Side-chain replacements in a minibinder against a bacterial DUF962 protein

The target was a bacterial DUF962 domain-containing protein.

Target sequence: MKATTSRAFRQKHINTYSYADFDNFEDYFLYLHLNQDVLRMHFFGSFVSIPLLPWALWMSCYQHQFWPLVLYLGLYYGCGFSSHFLCDGRVSKTTPDYGPSYFYVINLNFRILAGKMKEYERNYFEKYPHTLWVYDKNLEPPAGVIGGGR

Starting minibinder, 93 residues: MSLKEELDKIIKEYEELIKKAPKDALIIFKAMLDFALFLLKLMKKELDDAEENNGFIPFLKIVVILTKESLEFYKKIFENKDLFKEFFKKEEN

Computed backbone of the complex, before any changes:
Amino acid sequence: MKATTSRAFRQKHINTYSYADFDNFEDYFLYLHLNQDVLRMHFFGSFVSIPLLPWALWMSCYQHQFWPLVLYLGLYYGCGFSSHFLCDGRVSKTTPDYGPSYFYVINLNFRILAGKMKEYERNYFEKYPHTLWVYDKNLEPPAGVIGGGR
Amino acid sequence: MSLKEELDKIIKEYEELIKKAPKDALIIFKAMLDFALFLLKLMKKELDDAEENNGFIPFLKIVVILTKESLEFYKKIFENKDLFKEFFKKEEN
């Protein structure tokens, strides 16, 4: 979805909801990726790296220059990871082995590619409408939440 | 030059390269060019909805630079077949 709240607002409030507030990890994962620009960085970071790989390998193997391979790895692994800080101001507590996370990234990327992302988001909006105030400036927090009852 | 104008320029350059691709270039490299062109066009479309001061705009500037380097690499391959024989179908006697 398009985030209409500021980065500073999302930085302050995005951790209002944790994994425990969702039915499963997939729903929590989608909550963290609702910002359209976070989705864009995941999608393009993953897919743009693919056509760059022949160039990066050629530079490494034949020109003995490794910096394109470092940039390739930075795009593939780094852009999605850094997007949460750059776009939403979220500093994730590092926990080992979120192995399922890259399956969910792959799922999001292929939903975007197939044009099915809006349908997937709509199901989230129906299930967790009380979380959307973090991203939508026109929504008020629920009563009893920080800033709620305003 | 604006980022949208840079995207238009690199898109046109990719279109011309694909059009000029030798028939005997390996299909995997032609597919990589087609995919890169698809992604560049999609990035241009997404630029209209991007939040100005987030990570996507600086990221897109970096992507334009890298796709231009990749374009020059593919141009070099297609123009210098004798130096890059492994990127083309082998001739049979």
């Amino acid at each position: 979805m398009k985030a209409t709240t500021s980065r500073a607002f999302r930085q302050k409030h995005i951790n209002t909801y944790s994994y425990a507030d969702f039915d499963n990890f997939e729903d929590y994962f989608l909550y963290l990726h609702l910002n359209q620009d976070v989705l864009r960085m995941h999608f393009f970071g993953s897919f743009v790296s693919i056509p760059l790989l022949p160039w990066a390998l050629w530079m490494s193997c034949y020109q003995h220059q490794f910096w394109p391979l470092v940039l390739y790895l930075g795009l593939y692994y780094g852009c999605g990871f850094s997007s949460h800080f750059l776009c939403d101001g979220r500093v994730s507590k590092t926990t080992p082995d979120y192995g399922p996370s890259y399956f969910y990234v792959i799922n999001l990327n292929f939903r975007i590619l197939a044009g099915k992302m809006k349908e997937y988001e709509r199901n989230y909006f129906e299930k967790y409408p009380h979380t959307l105030w973090v991203y939508d400036k026109n929504l008020e927090p629920p009563a009893g939440v920080i800033g709620g009852g305003r | 030059m604006s980022l949208k104008e840079e995207l238009d320029k690199i898109i046109k350059e990719y279109e011309e390269l694909i059009k000029k691709a030798p028939k005997d270039a390996l299909i995997i490299f032609k597919a990589m060019l087609d995919f890169a062109l698809f992604l560049l066009k999609l990035m241009k479309k997404e630029l209209d909805d991007a939040e100005e001061n987030n990570g996507f705009i600086p990221f897109l500037k970096i992507v334009v630079i890298l796709t231009k380097e990749s374009l020059e690499f593919y141009k070099k391959i297609f123009e210098n077949k004798d130096l890059f024989k492994e990127f083309f179908k082998k001739e049979e006697n």

Every structure and every effect on binding described here was computed rather than measured.

The first mutant, I77->A in the binder's third helix, was predicted to enhance affinity. Neither isoleucine nor alanine made lasting contact with the target, so the contacts did not explain the gain. This mutant became the running best.

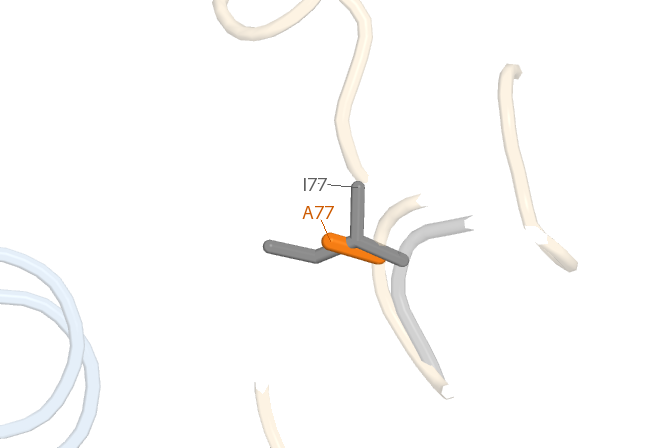
The I77->A site, with the old side chain gray and the new one orange; target residues, blue in these close-ups, are too distant to appear here. Throughout, dashed lines are the polar contacts of just the one model drawn; a bond that most other predictions lack is treated as absent in the text.

Following N54->S, the target was expected to be bound better than by the running best. In the binder loop before the third helix, asparagine had hydrogen-bonded to target D37 and rested against target D37 and C87. Serine kept only the hydrogen bond, suggesting that a compact polar group was enough here. Far away, binder L83 took over from F84 against target W58, and binder F87 met target Y62. The replacement was kept.

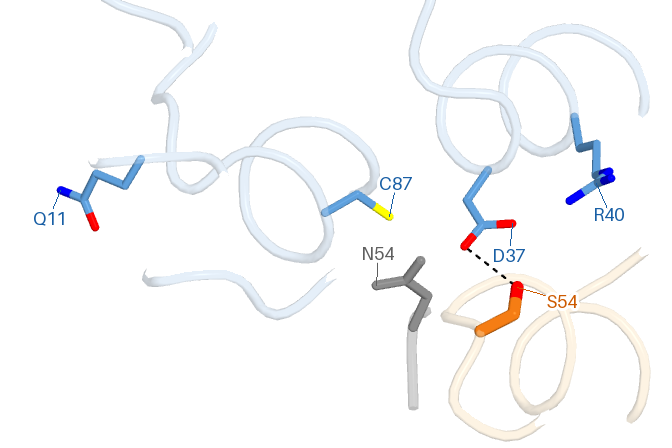
N54->S with target Q11, D37, R40 and C87.

Binding was next modelled for F59->Y, which hurt it. This third-helix phenylalanine had nestled among target M41, F44, G45, L75 and C79, whereas tyrosine lost touch with F44 and G45. The added hydroxyl probably fitted poorly in such a greasy pocket, and the binder kept F59.

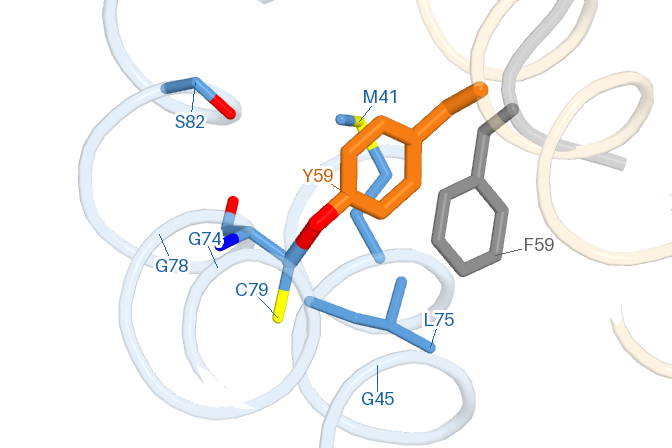
F59->Y among target residues including M41, G45, L75 and C79.

The binder bearing V63->L was predicted to stick to the target about as well as the running best. From the third helix, valine had touched target V48, and the longer leucine also reached target F44 and L75. Meanwhile, binder M43 lost target V48 and binder F59 lost target G45, so gains and losses may have cancelled. The replacement was not kept.

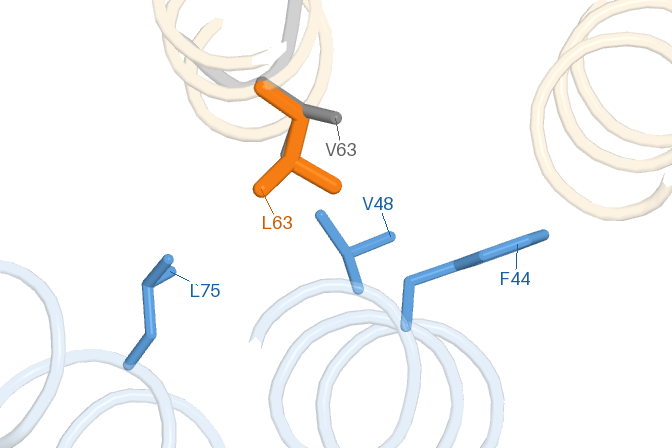
V63->L beside target F44, V48 and L75.

As a variant of the running best, S54->A was a weaker binder in the prediction. Alanine still lay against target D37 but had no hydroxyl with which to hydrogen-bond to it. Both asparagine and serine had made that bond, which suggests it was a useful part of this loop's role. Serine stayed.

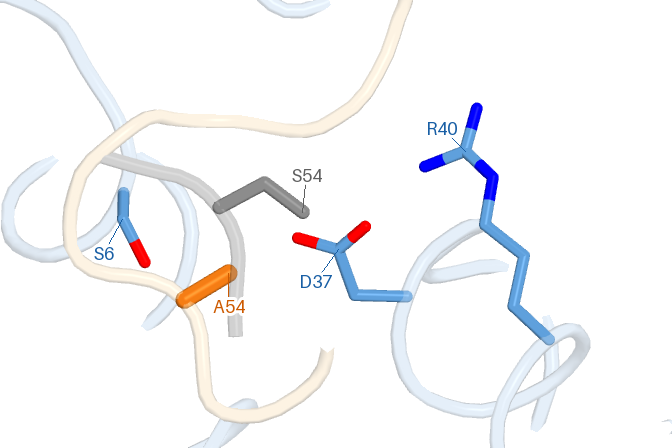
S54->A with target S6, D37 and R40.

L39->E came out as probably far looser than the running best in the model. Leucine, in the binder's second helix, had covered target F43, F44, F47 and V48. Glutamate held on to F47 and V48 and made a hydrogen bond to the V48 backbone, but gave up F43 and F44. Burying a carboxylate among nonpolar groups is costly and likely contributed, and the mutant was dropped.

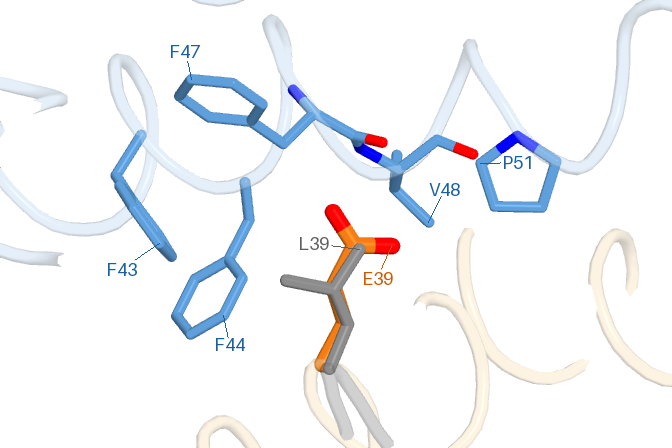
L39->E with target F43, F44, F47, V48 and P51.

In the computed complex, E46->L reduced affinity sharply. This second-helix glutamate had formed a salt bridge with target R40 while leaning on target F44. Leucine touched both residues but could not pair with the arginine's charge, so nonpolar contact was apparently no substitute for the bridge. The binder kept E46.

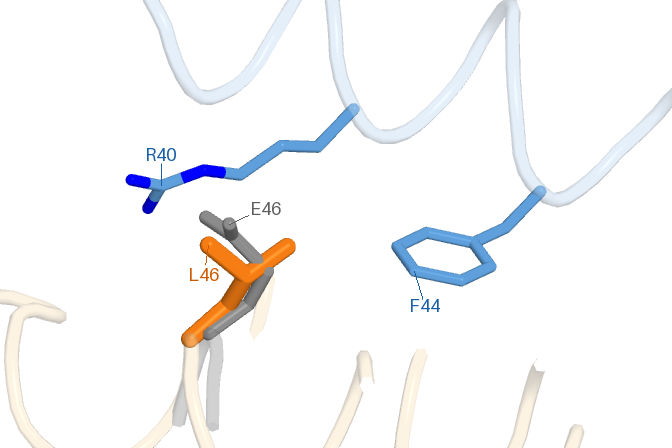
E46->L next to target R40 and F44.

After G55->P, the target was predicted to be held more tightly than by the running best. Glycine, at the start of the binder's third helix, had only grazed target D37 and M41, while proline's ring settled against target L86 and C87. Proline also restricts the backbone and is often comfortable in a helix's first turn, so both packing and stiffness may have helped. It joined A77 and S54 in the running best.

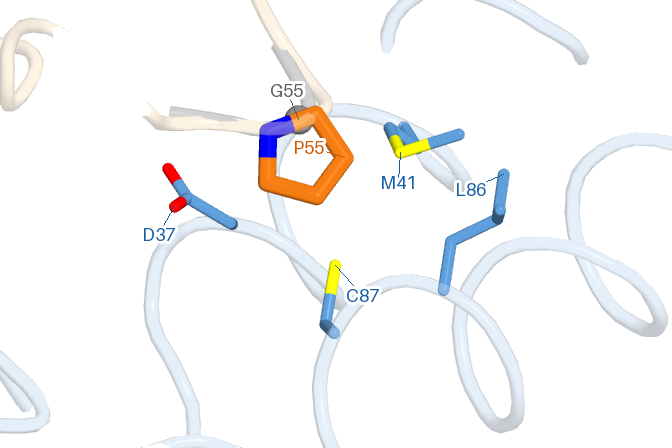
G55->P with target D37, M41, L86 and C87.

Binding was computed for F73->R, which hurt it badly. Further along the third helix, phenylalanine had lain against target P54, W55 and W58, and arginine retained only W55. Although arginine can stack on tryptophan, a flexible, charged chain seemed a poor stand-in for a ring that spanned the whole patch. The replacement was discarded.

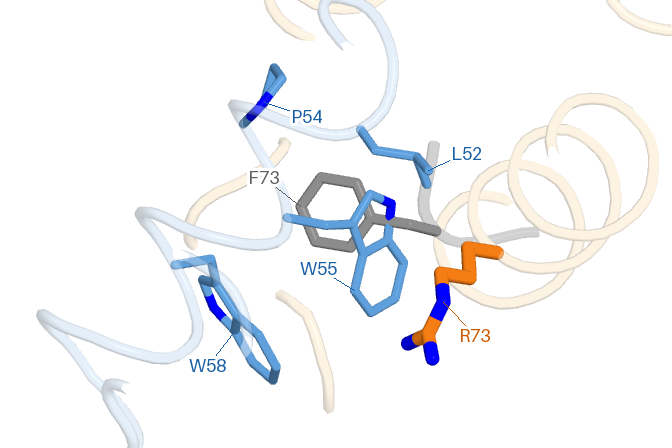
F73->R with target L52, P54, W55 and W58.

The binder carrying F59->D was expected to stick far worse than the running best. It could not be placed reliably on the target, so the aspartate's contacts were unknown. Trading a large ring for a short, charged group presumably left the pocket formed by target M41, F44, G45, L75 and C79 without a suitable partner. F59 remained.

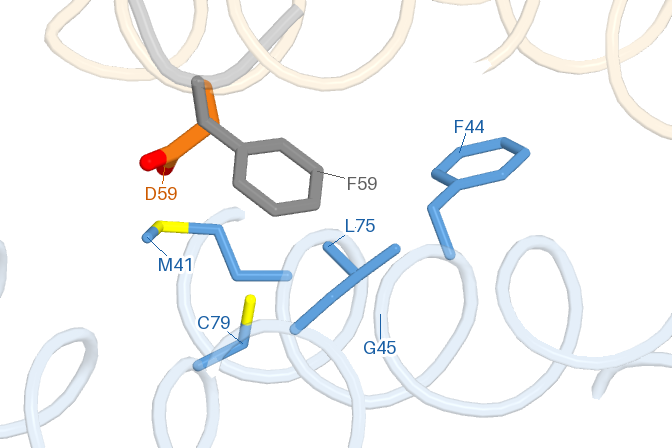
F59->D, laid onto the earlier design's pose, with target M41, F44, G45, L75 and C79.

Compared with the running best, L39->Q was a much weaker predicted binder. Glutamine stayed against target F47 and V48 and hydrogen-bonded to their backbone, but lost leucine's contact with target F43. Binder S70 also lost its hydrogen bond to the backbone of target P51. Since glutamine is neutral, charge alone could not account for this position's sensitivity. Leucine stayed.

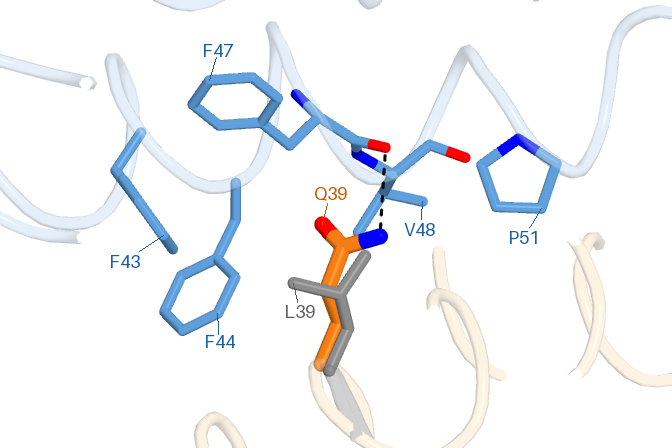
L39->Q with target F43, F44, F47, V48 and P51.

The prediction flagged F73->Y as probably looser than the running best. Tyrosine touched target P54, W55 and W58 just as phenylalanine had, so its own contacts did not explain the drop, though the bond from binder S70 to the target P51 backbone disappeared. Keeping the ring may be why it cost less than arginine. It was not carried forward.

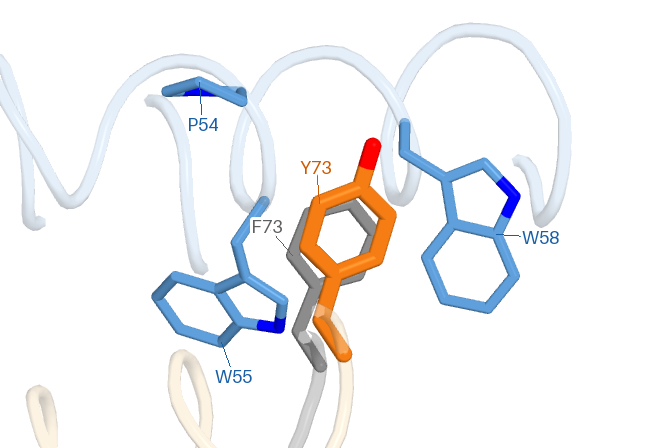
F73->Y against target P54, W55 and W58.

For the modelled complex, T67->R was a strongly affinity-reducing change. This third-helix threonine had just brushed target V48 and L52. Arginine pressed against target V48 and P51 and hydrogen-bonded to the V48 backbone, but binder M32, L39 and F59 lost their respective contacts with target P51, V48 and L75. The bulky, charged side chain probably disrupted its neighbours' packing, and it was set aside.

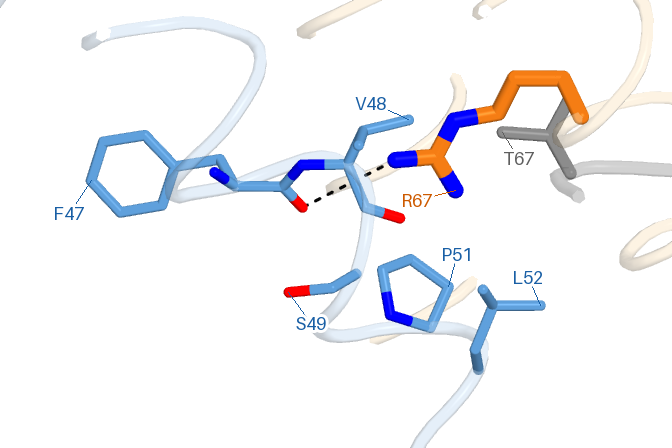
T67->R with target F47, V48, S49, P51 and L52.

Following A50->K, the target was expected to be bound far worse than by the running best. Alanine, in the loop after the binder's second helix, had sat just within reach of target R40. The mutant gave no trustworthy arrangement of the complex, so crowding and repulsion from R40 were only possible explanations. The binder kept A50.

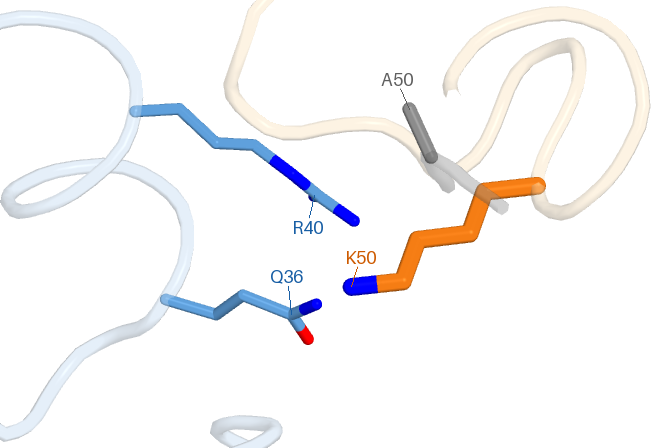
A50->K, laid onto the earlier design's pose, with target Q36 and R40.

Binding was modelled for F87->L, which neither clearly helped nor hurt. In the loop near the binder's C-terminus, phenylalanine had made only glancing contact with target P54. Leucine lay against target Y62 and hydrogen-bonded to it through its own backbone. Contacts in this tail had come and gone in better and worse mutants alike, suggesting that they counted for little. The running best was unchanged.

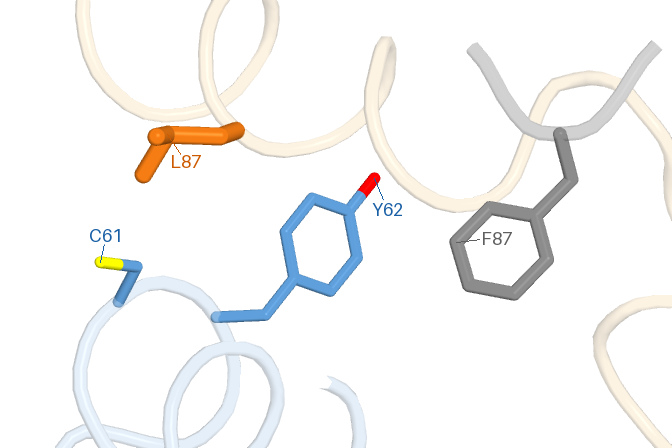
F87->L, with the old binder laid onto the new pose, beside target C61 and Y62.

The binder bearing L39->I was predicted to hold the target much less well than the running best. Isoleucine kept target F43 and F47 and gained F44 but lost V48, while binder F59 lost target L75. Isoleucine matches leucine in size and greasiness but branches nearer the backbone, so shape appeared to matter too. Of the side chains tried here, only leucine reached both target F43 and V48, and it stayed.

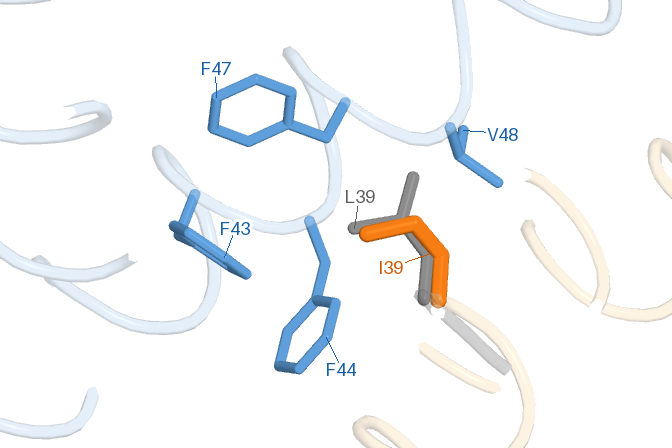
L39->I with target F43, F44, F47 and V48.

As a variant of the running best, A50->Q was computed to be a far weaker binder. Alanine had skimmed target R40, and glutamine merely skimmed target D37 and R40, so the contacts offered no clear cause. With neutral glutamine and charged lysine both faring so poorly, the loop may simply have needed a small residue. The mutant was dropped.

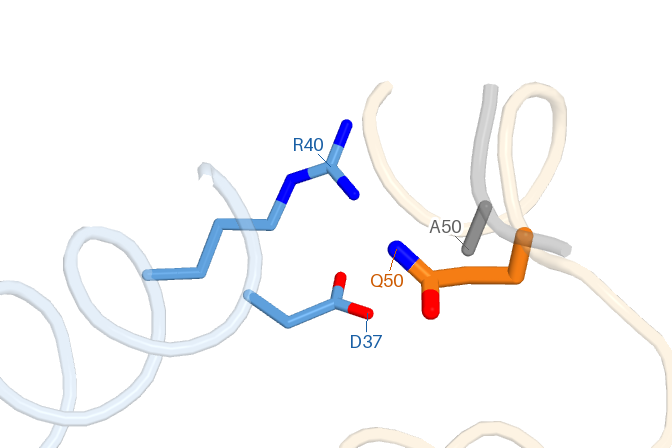
A50->Q near target D37 and R40.

F56->D was flagged by the prediction as probably far looser than the running best. Early in the third helix, phenylalanine had rested on target R40 and F44, and with aspartate no dependable binding position emerged. An acid might in principle have paired with R40, but losing the broad aromatic surface likely outweighed any such attraction. F56 was retained.

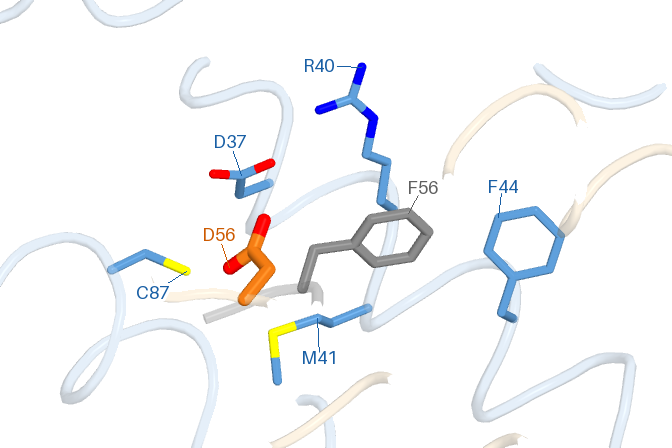
F56->D, laid onto the earlier design's pose, with target D37, R40, M41, F44 and C87.

The best design overall was I77->A + N54->S + G55->P. It was predicted to bind far better than the starting minibinder, and its interface was modelled with confidence.

Final sequence: MSLKEELDKIIKEYEELIKKAPKDALIIFKAMLDFALFLLKLMKKELDDAEENSPFIPFLKIVVILTKESLEFYKKAFENKDLFKEFFKKEEN

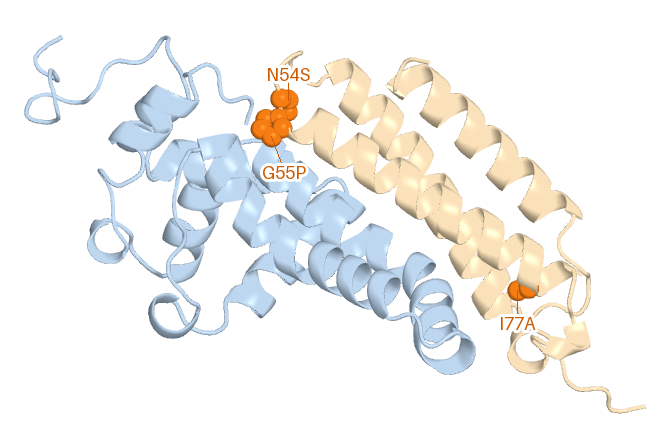
The whole final complex, with the target pale blue, the binder pale orange and the side chains that differ from the start shown as orange spheres.

For this target, the predictions favored a binder that laid closely fitted nonpolar side chains along its greasy helical surface. That meant leucine at binder position 39 against target F43, F47 and V48, and phenylalanine at binder position 56 against target R40 and F44. Phenylalanine was also preferred at binder position 59, in the pocket around target M41, G45 and C79, and at binder position 73, across target P54, W55 and W58.

At the polar end of the site, the predictions favored glutamate at binder position 46 to pair with target R40, serine at binder position 54 to hydrogen-bond with target D37, and proline at binder position 55 against target L86 and C87. Small residues did best at binder positions 50 and 67, as did alanine at 77, away from the target. The replacements to avoid were those that put charged or polar groups into the nonpolar contacts, removed the bonds to target R40 or D37, or added long side chains at binder positions 50 and 67. Even close relatives, isoleucine at binder position 39 and tyrosine at 59 or 73, lowered predicted binding.